An arginine, with its long stalk and positively charged tip, stands on a helix at the site of interest in the target, phosphopantetheine adenylyltransferase from Euryarchaeota.

Target sequence: MTRKYKKIAFSGSFAPLHKGHELVIRKAITLSESLVIGLTSDEYLRRKGVFMPYNKRKEELEKLFSKLNFDKYEIVEINGPFDEKAMDKDIEAIILTEENLDKGKKLNEIRESRGIKPLDLVVIPLVLAEDGEKISSTRIRRGEIDRNGRIIKNKVRN

Starting 65-residue minibinder: QYELTKEEIEALMSYAGEEAFKIAEDYLENGGKLTKEQEKKIKEKMPEALEQFRKYPNKDDDDFF

Predicted structure:
């Protein structure tokens, strides 16, 4: 069984990790022999107004990979979408949602300007919550949905 | 009878650390129940968490490149 890629990238804050992230990772595993996960630093996340420690976010990812019985991954700390770690020549593709296509194109412009082969941009649909809107960590932190994209029906007063 | 507002939930889940995040998450999943120990912990963290949240409200995360 030969996968299309030897190494595929997927990056974000995972604050918190949720079902949308899991489904993207499951897709990435079907496409590639190994994964590199770019995980944002505490400094990057704090600038966005969120305080969730890197090591705890990393632990949740490790638990997910254990659940998936997949060990061909590496988690690397990044300071944003265009971190120097995204310039690794061994990465062949990046998996993105449609919202992030512009970032993927910009990343390839930077790679090409440095003489590095552009990544295949593997675009997948947004993973949706029960209400038809995207699953996102921000919605979870706002108490709108749980990590599985189910609407929180109890009883948060205004 | 100790109930959290939307603002308090978001503040706890954004600014009060992992323990407070998990308490707020459990509260939402369990229909608004907190133990006495959970109440004590979030009451201790709530004033600072609300102050930080009101000064720097959450923005959309960029979860993907």
């Amino acid at each position: 069984m030969t996968r299309k890629y030897k190494k595929i990238a997927f990056s974000g804050s995972f604050a918190p990790l949720h079902k949308g992230h899991e489904l993207v990772i499951r897709k990435a595993i079907t496409l590639s022999e190994s994964l590199v996960i770019g995980l944002t630093s505490d400094e990057y996340l704090r600038r966005k107004g969120v305080f969730m420690p890197y090591n705890k976010r990393k632990e949740e990812l490790e638990k997910l990979f254990s659940k998936l019985n997949f060990d061909k991954y590496e988690i690397v700390e990044i300071n944003g979408p265009f971190d120097e770690k995204a310039m690794d020549k061994d990465i062949e593709a990046i998996i993105l949602t449609e919202e992030n296509l512009d970032k993927g194109k910009k990343l390839n412009e930077i790679r090409e300007s440095r003489g590095i082969k552009p990544l295949d941009l593997v675009v997948i649909p947004l993973v949706l919550a029960e209400d038809g809107e995207k699953i996102s960590s921000t919605r979870i932190r706002r108490g709108e949905i749980d990590r599985n994209g189910r609407i929180i029906k109890n009883k948060v007063r205004n | 009878q100790y109930e959290l507002t939307k603002e308090e939930i978001e503040a706890l889940m954004s600014y009060a650390g992992e323990e407070a995040f998990k308490i707020a998450e459990d509260y939402l999943e369990n229909g608004g129940k907190l133990t006495k120990e959970q109440e004590k912990k979030i009451k201790e963290k709530m004033p600072e968490a609300l102050e930080q949240f009101r000064k720097y409200p959450n923005k959309d995360d960029d979860d993907f490149f």

That arginine is the target's R141. Every structure and binding effect here comes from computation, not experiment. Each candidate is compared with the parent, the best design so far. Edited residues always belong to the binder, and the partners they touch to the target.

Does L4Y/S14F/D63Q reduce the binder's affinity for the target? S14 sits in helix 1, L4 and D63 in loops, and the starting pose is too uncertain to assign contacts.

Result: Yes, predicted affinity seems to decrease. This candidate has no reliable pose either, so the cause is unclear.

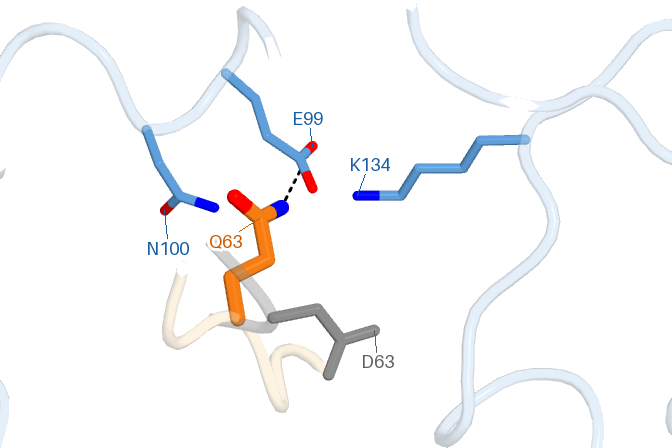
D63Q near target E99, N100 and K134, the old binder laid onto the new pose, with old side chain gray, new orange and target residues blue. Dashes in these pictures mark polar contacts in a single prediction; the text follows the consensus of the predictions, so the two can differ.

How is the favourability of binding affected by E10F/S14T/E29L? E10 and S14 in helix 1 and E29 in helix 2 have no dependable contacts.

Result: It is predicted to go up, and this becomes the parent. Binder F10 lies against R141 and R142, and L29 against I152. T14 touches V50, hydrogen-bonds to R141 and pairs backbones with F51. Replacing two glutamates with nonpolar residues plausibly suits the arginine stalks and isoleucine, though no edit is isolated.

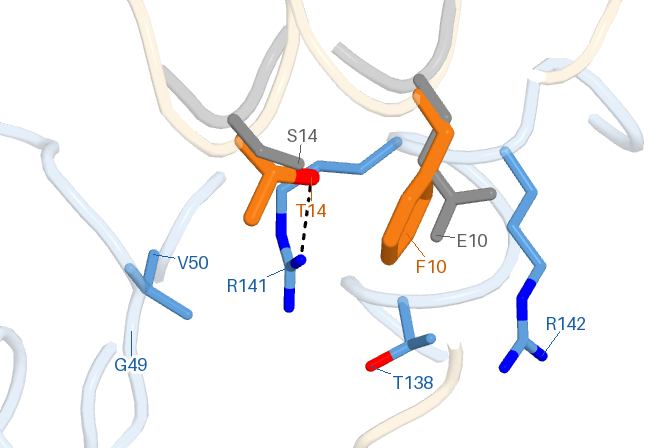
S14T and E10F with target V50, R141 and R142.

Does Y27I/L28V improve, impair or maintain binding? In helix 2, Y27 grazes N154, while L28 rests on G143 and I152 and bonds to N154 through its backbone.

Result: It likely impairs binding, and the pose becomes uncertain. Both replacements are β-branched, which may unsettle the helix.

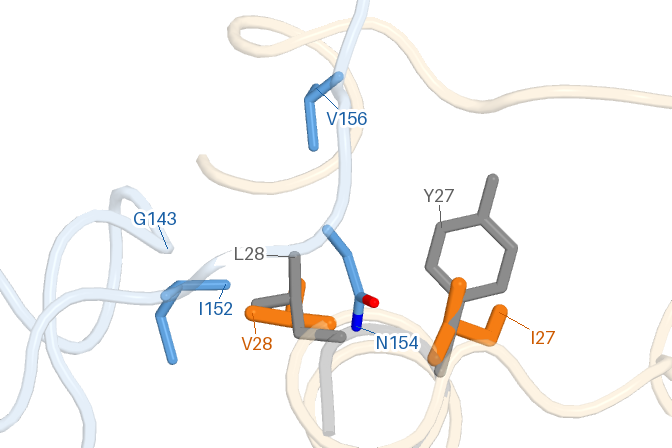
L28V and Y27I with target G143, I152 and N154.

Does E8F/D63N reduce affinity? E8 in helix 1 forms a salt bridge with R157. D63 hydrogen-bonds to H18 and S137 and touches H21.

Result: Yes, modelled affinity seems to decrease, with no clear pose. Each edit removes a negative charge that may help hold the binder in place.

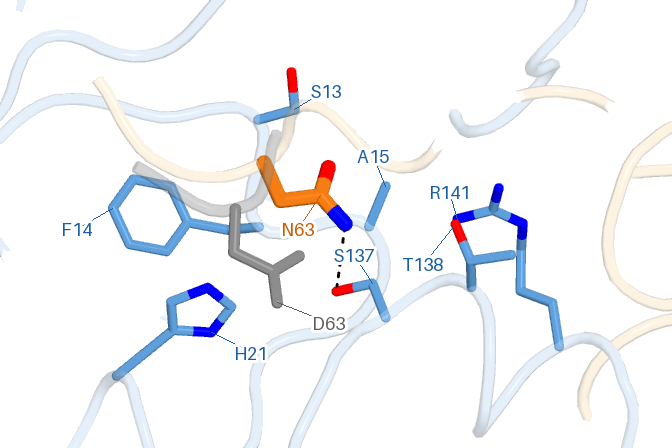
D63N with target H21, S137 and T138.

How is the favourability of binding affected by I9L/D63E? I9 in helix 1 leans on V156, and D63 sits among H18, H21 and S137.

Result: It is predicted to go down, and the pose is unresolved. Glutamate keeps the charge, so position 63 may also need aspartate's short reach, unless I9L is responsible.

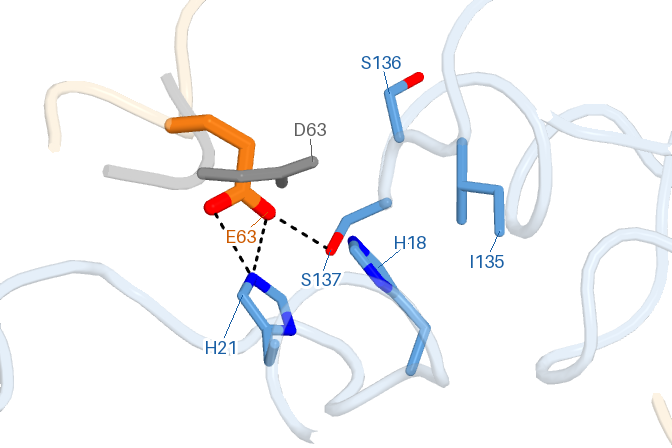
D63E with target H18, H21 and S137.

Does E3Q/F21Y/N58Y improve, impair or maintain binding? Loop residues E3 and N58 brush R157 and R142 respectively, and F21 in helix 2 lies on P16 and M52.

Result: It likely impairs binding. No dependable pose emerges, and the contacts do not single out a cause.

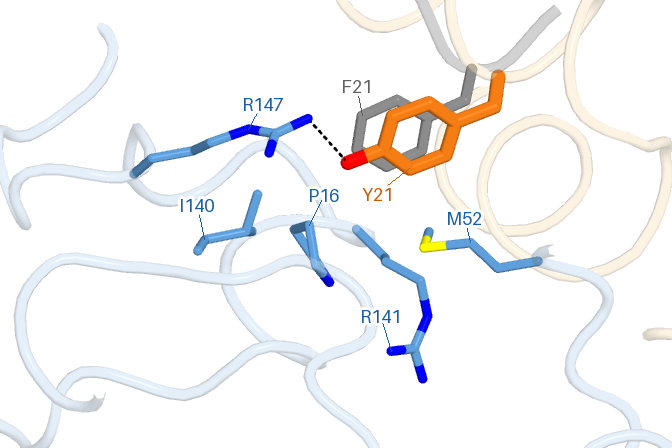
F21Y with target P16 and M52.

Does A11I/F21Y reduce affinity? A11 in helix 1 has no lasting partner, and F21 covers P16 and M52.

Result: No, predicted affinity seems to increase greatly, giving a new parent. Y21 keeps the same partners, and I11 still has none. Binder N58 and K59 gain hydrogen bonds to the backbone of G49 and K48, while Y56 leaves G49 and D61 loses its bonds to T138 and R141. Isoleucine may steady the binder's own fold, but the contacts do not explain the gain.

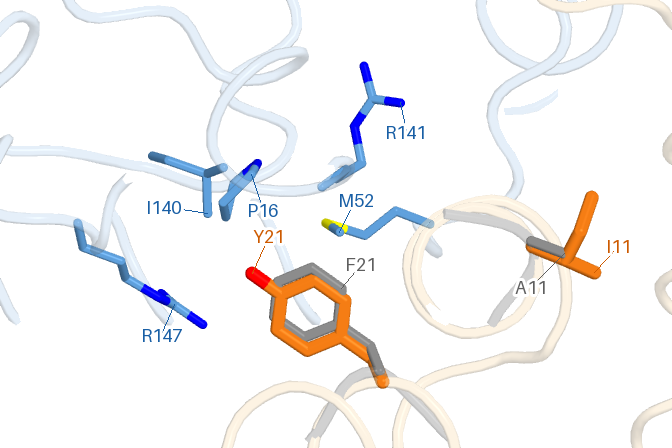
F21Y and A11I with target P16, M52 and R141.

How is the favourability of binding affected by E18R/Q52Y? E18 in helix 2 forms a salt bridge with K56, and Q52 in helix 3 touches F51.

Result: It is predicted to go down sharply, without a settled pose. Arginine would face a like charge on K56, and tyrosine may crowd F51.

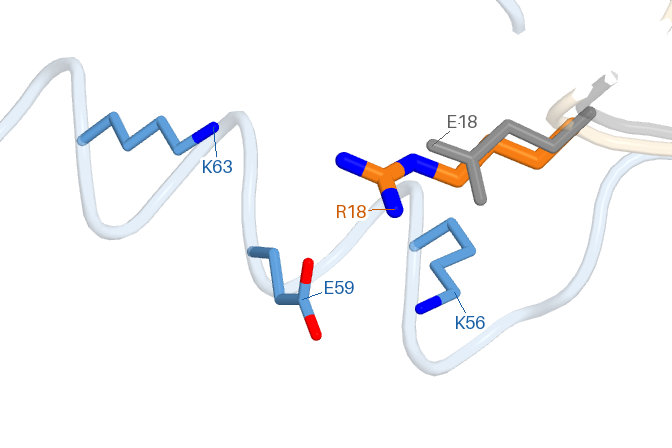
E18R with target K56, E59 and K63.

Does T5M/L28Q/F64R improve, impair or maintain binding? Loop residue T5 touches N158, L28 rests on G143 and I152, and F64 in the tail nestles against target F10, H21 and T97.

Result: It likely impairs binding severely, leaving the pose uncertain. Two hydrophobic side chains turn polar or charged, probably a poor match for those surfaces.

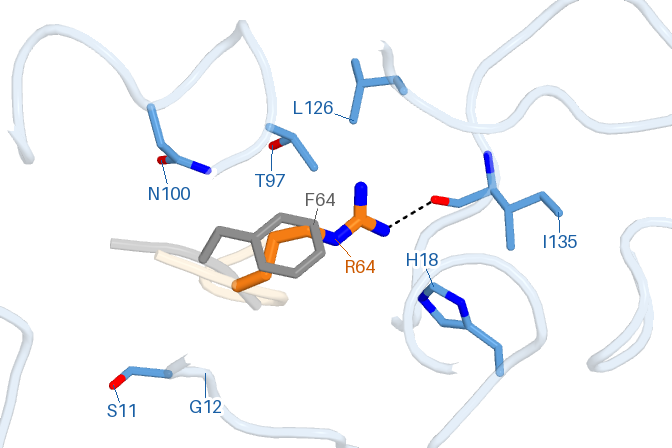
F64R with target H18, T97 and N100.

Does K6R/M13I/G31I reduce affinity? In helix 1, K6 touches V156 and hydrogen-bonds to N158 and the backbone of R157, while M13 lies across I140 and R141. Loop residue G31 skims N154.

Result: Yes, computed affinity seems to decrease greatly, and no firm pose remains. Isoleucine may lack methionine's reach or strain a loop that relies on glycine.

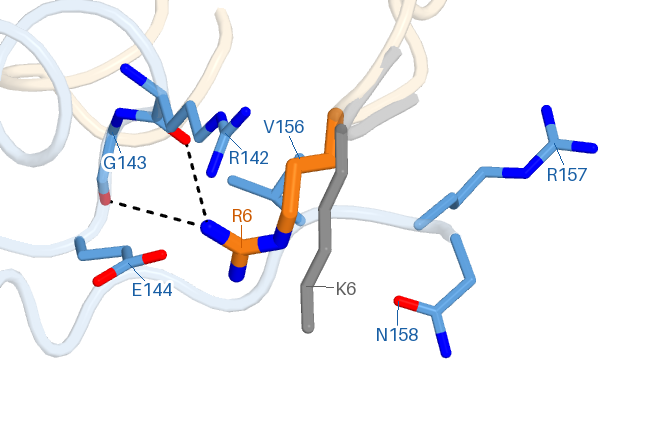
K6R with target V156, R157 and N158.

How is the favourability of binding affected by F10L/Y15F/F65L? Binder F10 covers R141 and R142. Y15 in helix 1 touches F51 and hydrogen-bonds to the backbone of G49, and terminal F65 meets S11 and P81.

Result: It is predicted to go down steeply, with the pose in doubt. Losing two flat rings and a hydroxyl probably costs both packing and a hydrogen bond.

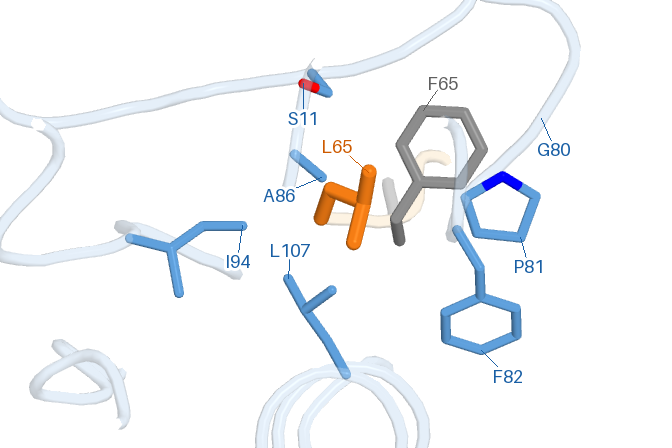
F65L with target S11, G80 and P81.

Does E3S/E25Q/D63N improve, impair or maintain binding? E3 barely reaches R157, E25 in helix 2 forms a salt bridge with R147, and D63 hydrogen-bonds to H18, H21 and S137.

Result: It likely impairs binding greatly, and the pose is unreliable. Three negative charges vanish, which probably matters at a site so rich in basic residues.

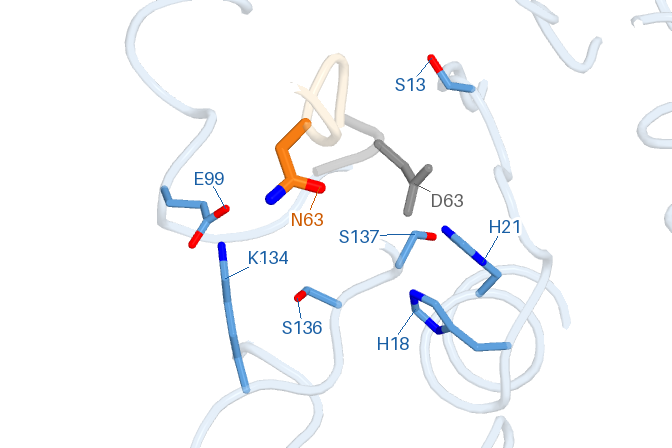
D63N with target H18, H21 and S137, the candidate laid onto the parent's pose.

Does T14S/E18D/K22E reduce affinity? T14 touches V50 and bonds to F51 and R141, E18 pairs with K56, and K22 in helix 2 has no regular partner.

Result: No, predicted affinity seems to increase, and these edits carry forward. S14 keeps both hydrogen bonds but leaves V50. D18 only grazes K56, whose salt bridge passes to E22, and binder D61 gains backbone bonds from S137 and T138. Removing a lysine near K56 may ease repulsion.

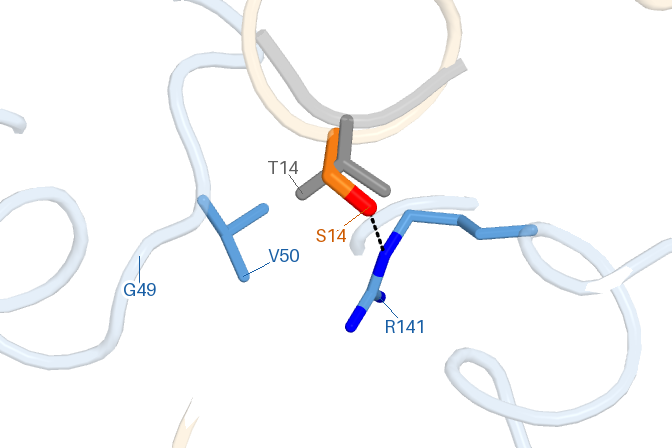
T14S with target G49, V50 and R141.

How is the favourability of binding affected by T5P/E25D/Q52L? T5 touches N158, E25 pairs with R147, and Q52 rests on F51.

Result: It is predicted to go down sharply, with no trustworthy pose. Aspartate may fall short of R147, or proline may constrain the backbone beside N158.

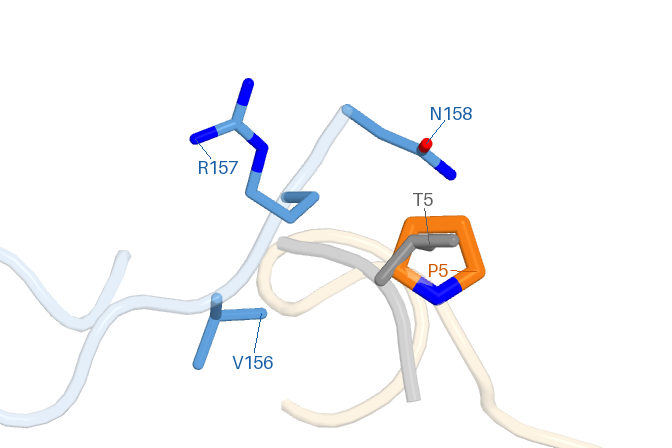
T5P with target V156, R157 and N158, the candidate laid onto the parent's pose.

Does I9V/I11A improve, impair or maintain binding? I9 leans on V156, and I11 has no consistent target contact.

Result: It likely impairs binding greatly. V9 still touches V156, and A11 has no partner. Binder N58 gains a bond to R141, but L29, Q52 and D61 lose contacts with N154, F51 and S137 respectively. Together with the A11I candidate, this suggests that bulk at position 11 helps indirectly, though it is never tested alone.

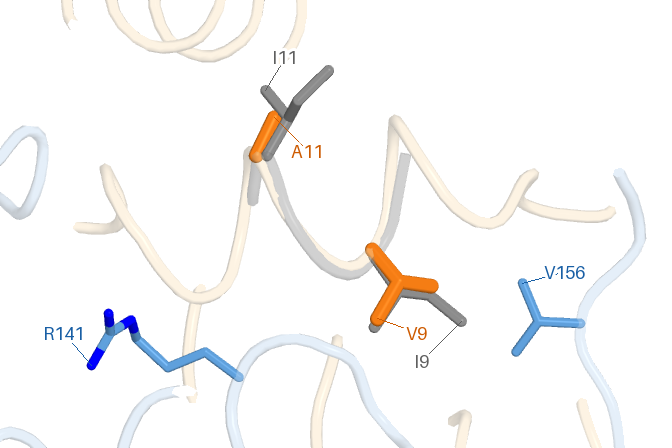
I9V and I11A with target R141 and V156.

Does Y21F/E22Q/F64Y reduce affinity? Y21 covers P16 and M52, and E22 pairs with K56. F64 touches target F10, H21, V24 and T97, its backbone bonding to N100.

Result: No, modelled affinity seems to increase, and the edits are kept. F21 holds the same partners, Q22 gives up the salt bridge, and Y64 retains all but V24. Binder D63 gains a bond to H21, while I9, L29 and D61 each lose a contact. These shifts do not clearly explain the gain, but the position 21 hydroxyl and position 22 charge appear dispensable.

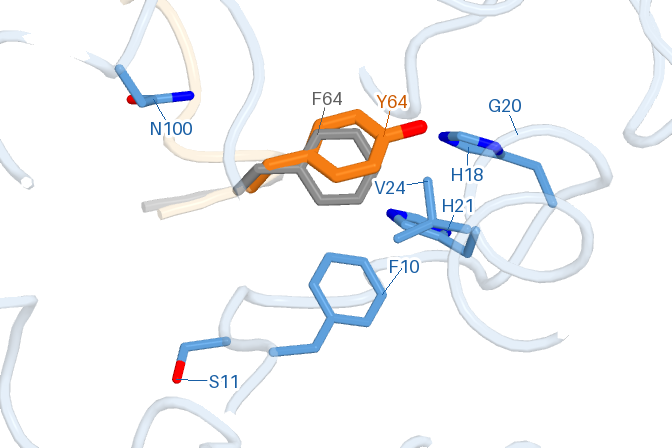
F64Y with target F10, H21, V24 and N100.

This last candidate is the best overall, with a confidently modelled interface and far better predicted binding than the start.

Final sequence: QYELTKEEIFILMSYAGDEAFQIAEDYLLNGGKLTKEQEKKIKEKMPEALEQFRKYPNKDDDDYF

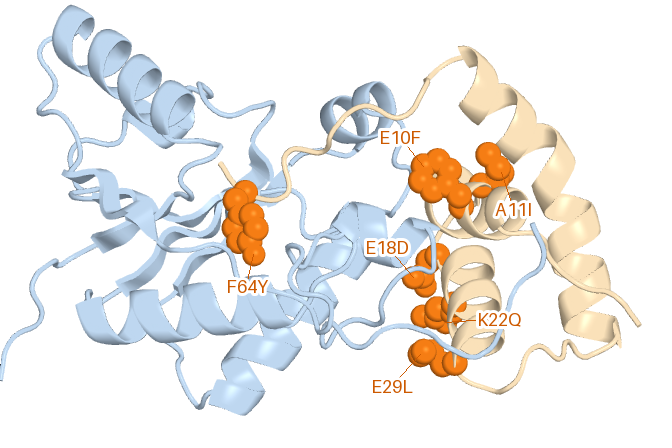
The final complex, target pale blue and binder pale orange, with side chains that differ from the start as orange spheres.

What does this target want from a binder? The predictions favor nonpolar packing backed by well-placed acids, though every edit is tested in company. Around target R141, they favor an aromatic at binder position 10, methionine at 13 and a small hydroxyl at 14. They also favor tyrosine at 15 against F51, an aromatic at 21 on P16 and M52, leucines at 28 and 29 on I152, and isoleucine at 11 away from the interface. Binder K6 holds the target's end at V156 to N158, and E25 pairs with R147.

In the binder's tail, D61 meets R141, D62 meets K48 and K103, and D63 bonds to H18, H21 and S137, followed by aromatics at 64 and 65. The predictions argue against replacing D63, neutralizing or shortening E25, placing positive charge near target K56, and trading the interface rings or L28 for smaller or more polar nonaromatic side chains.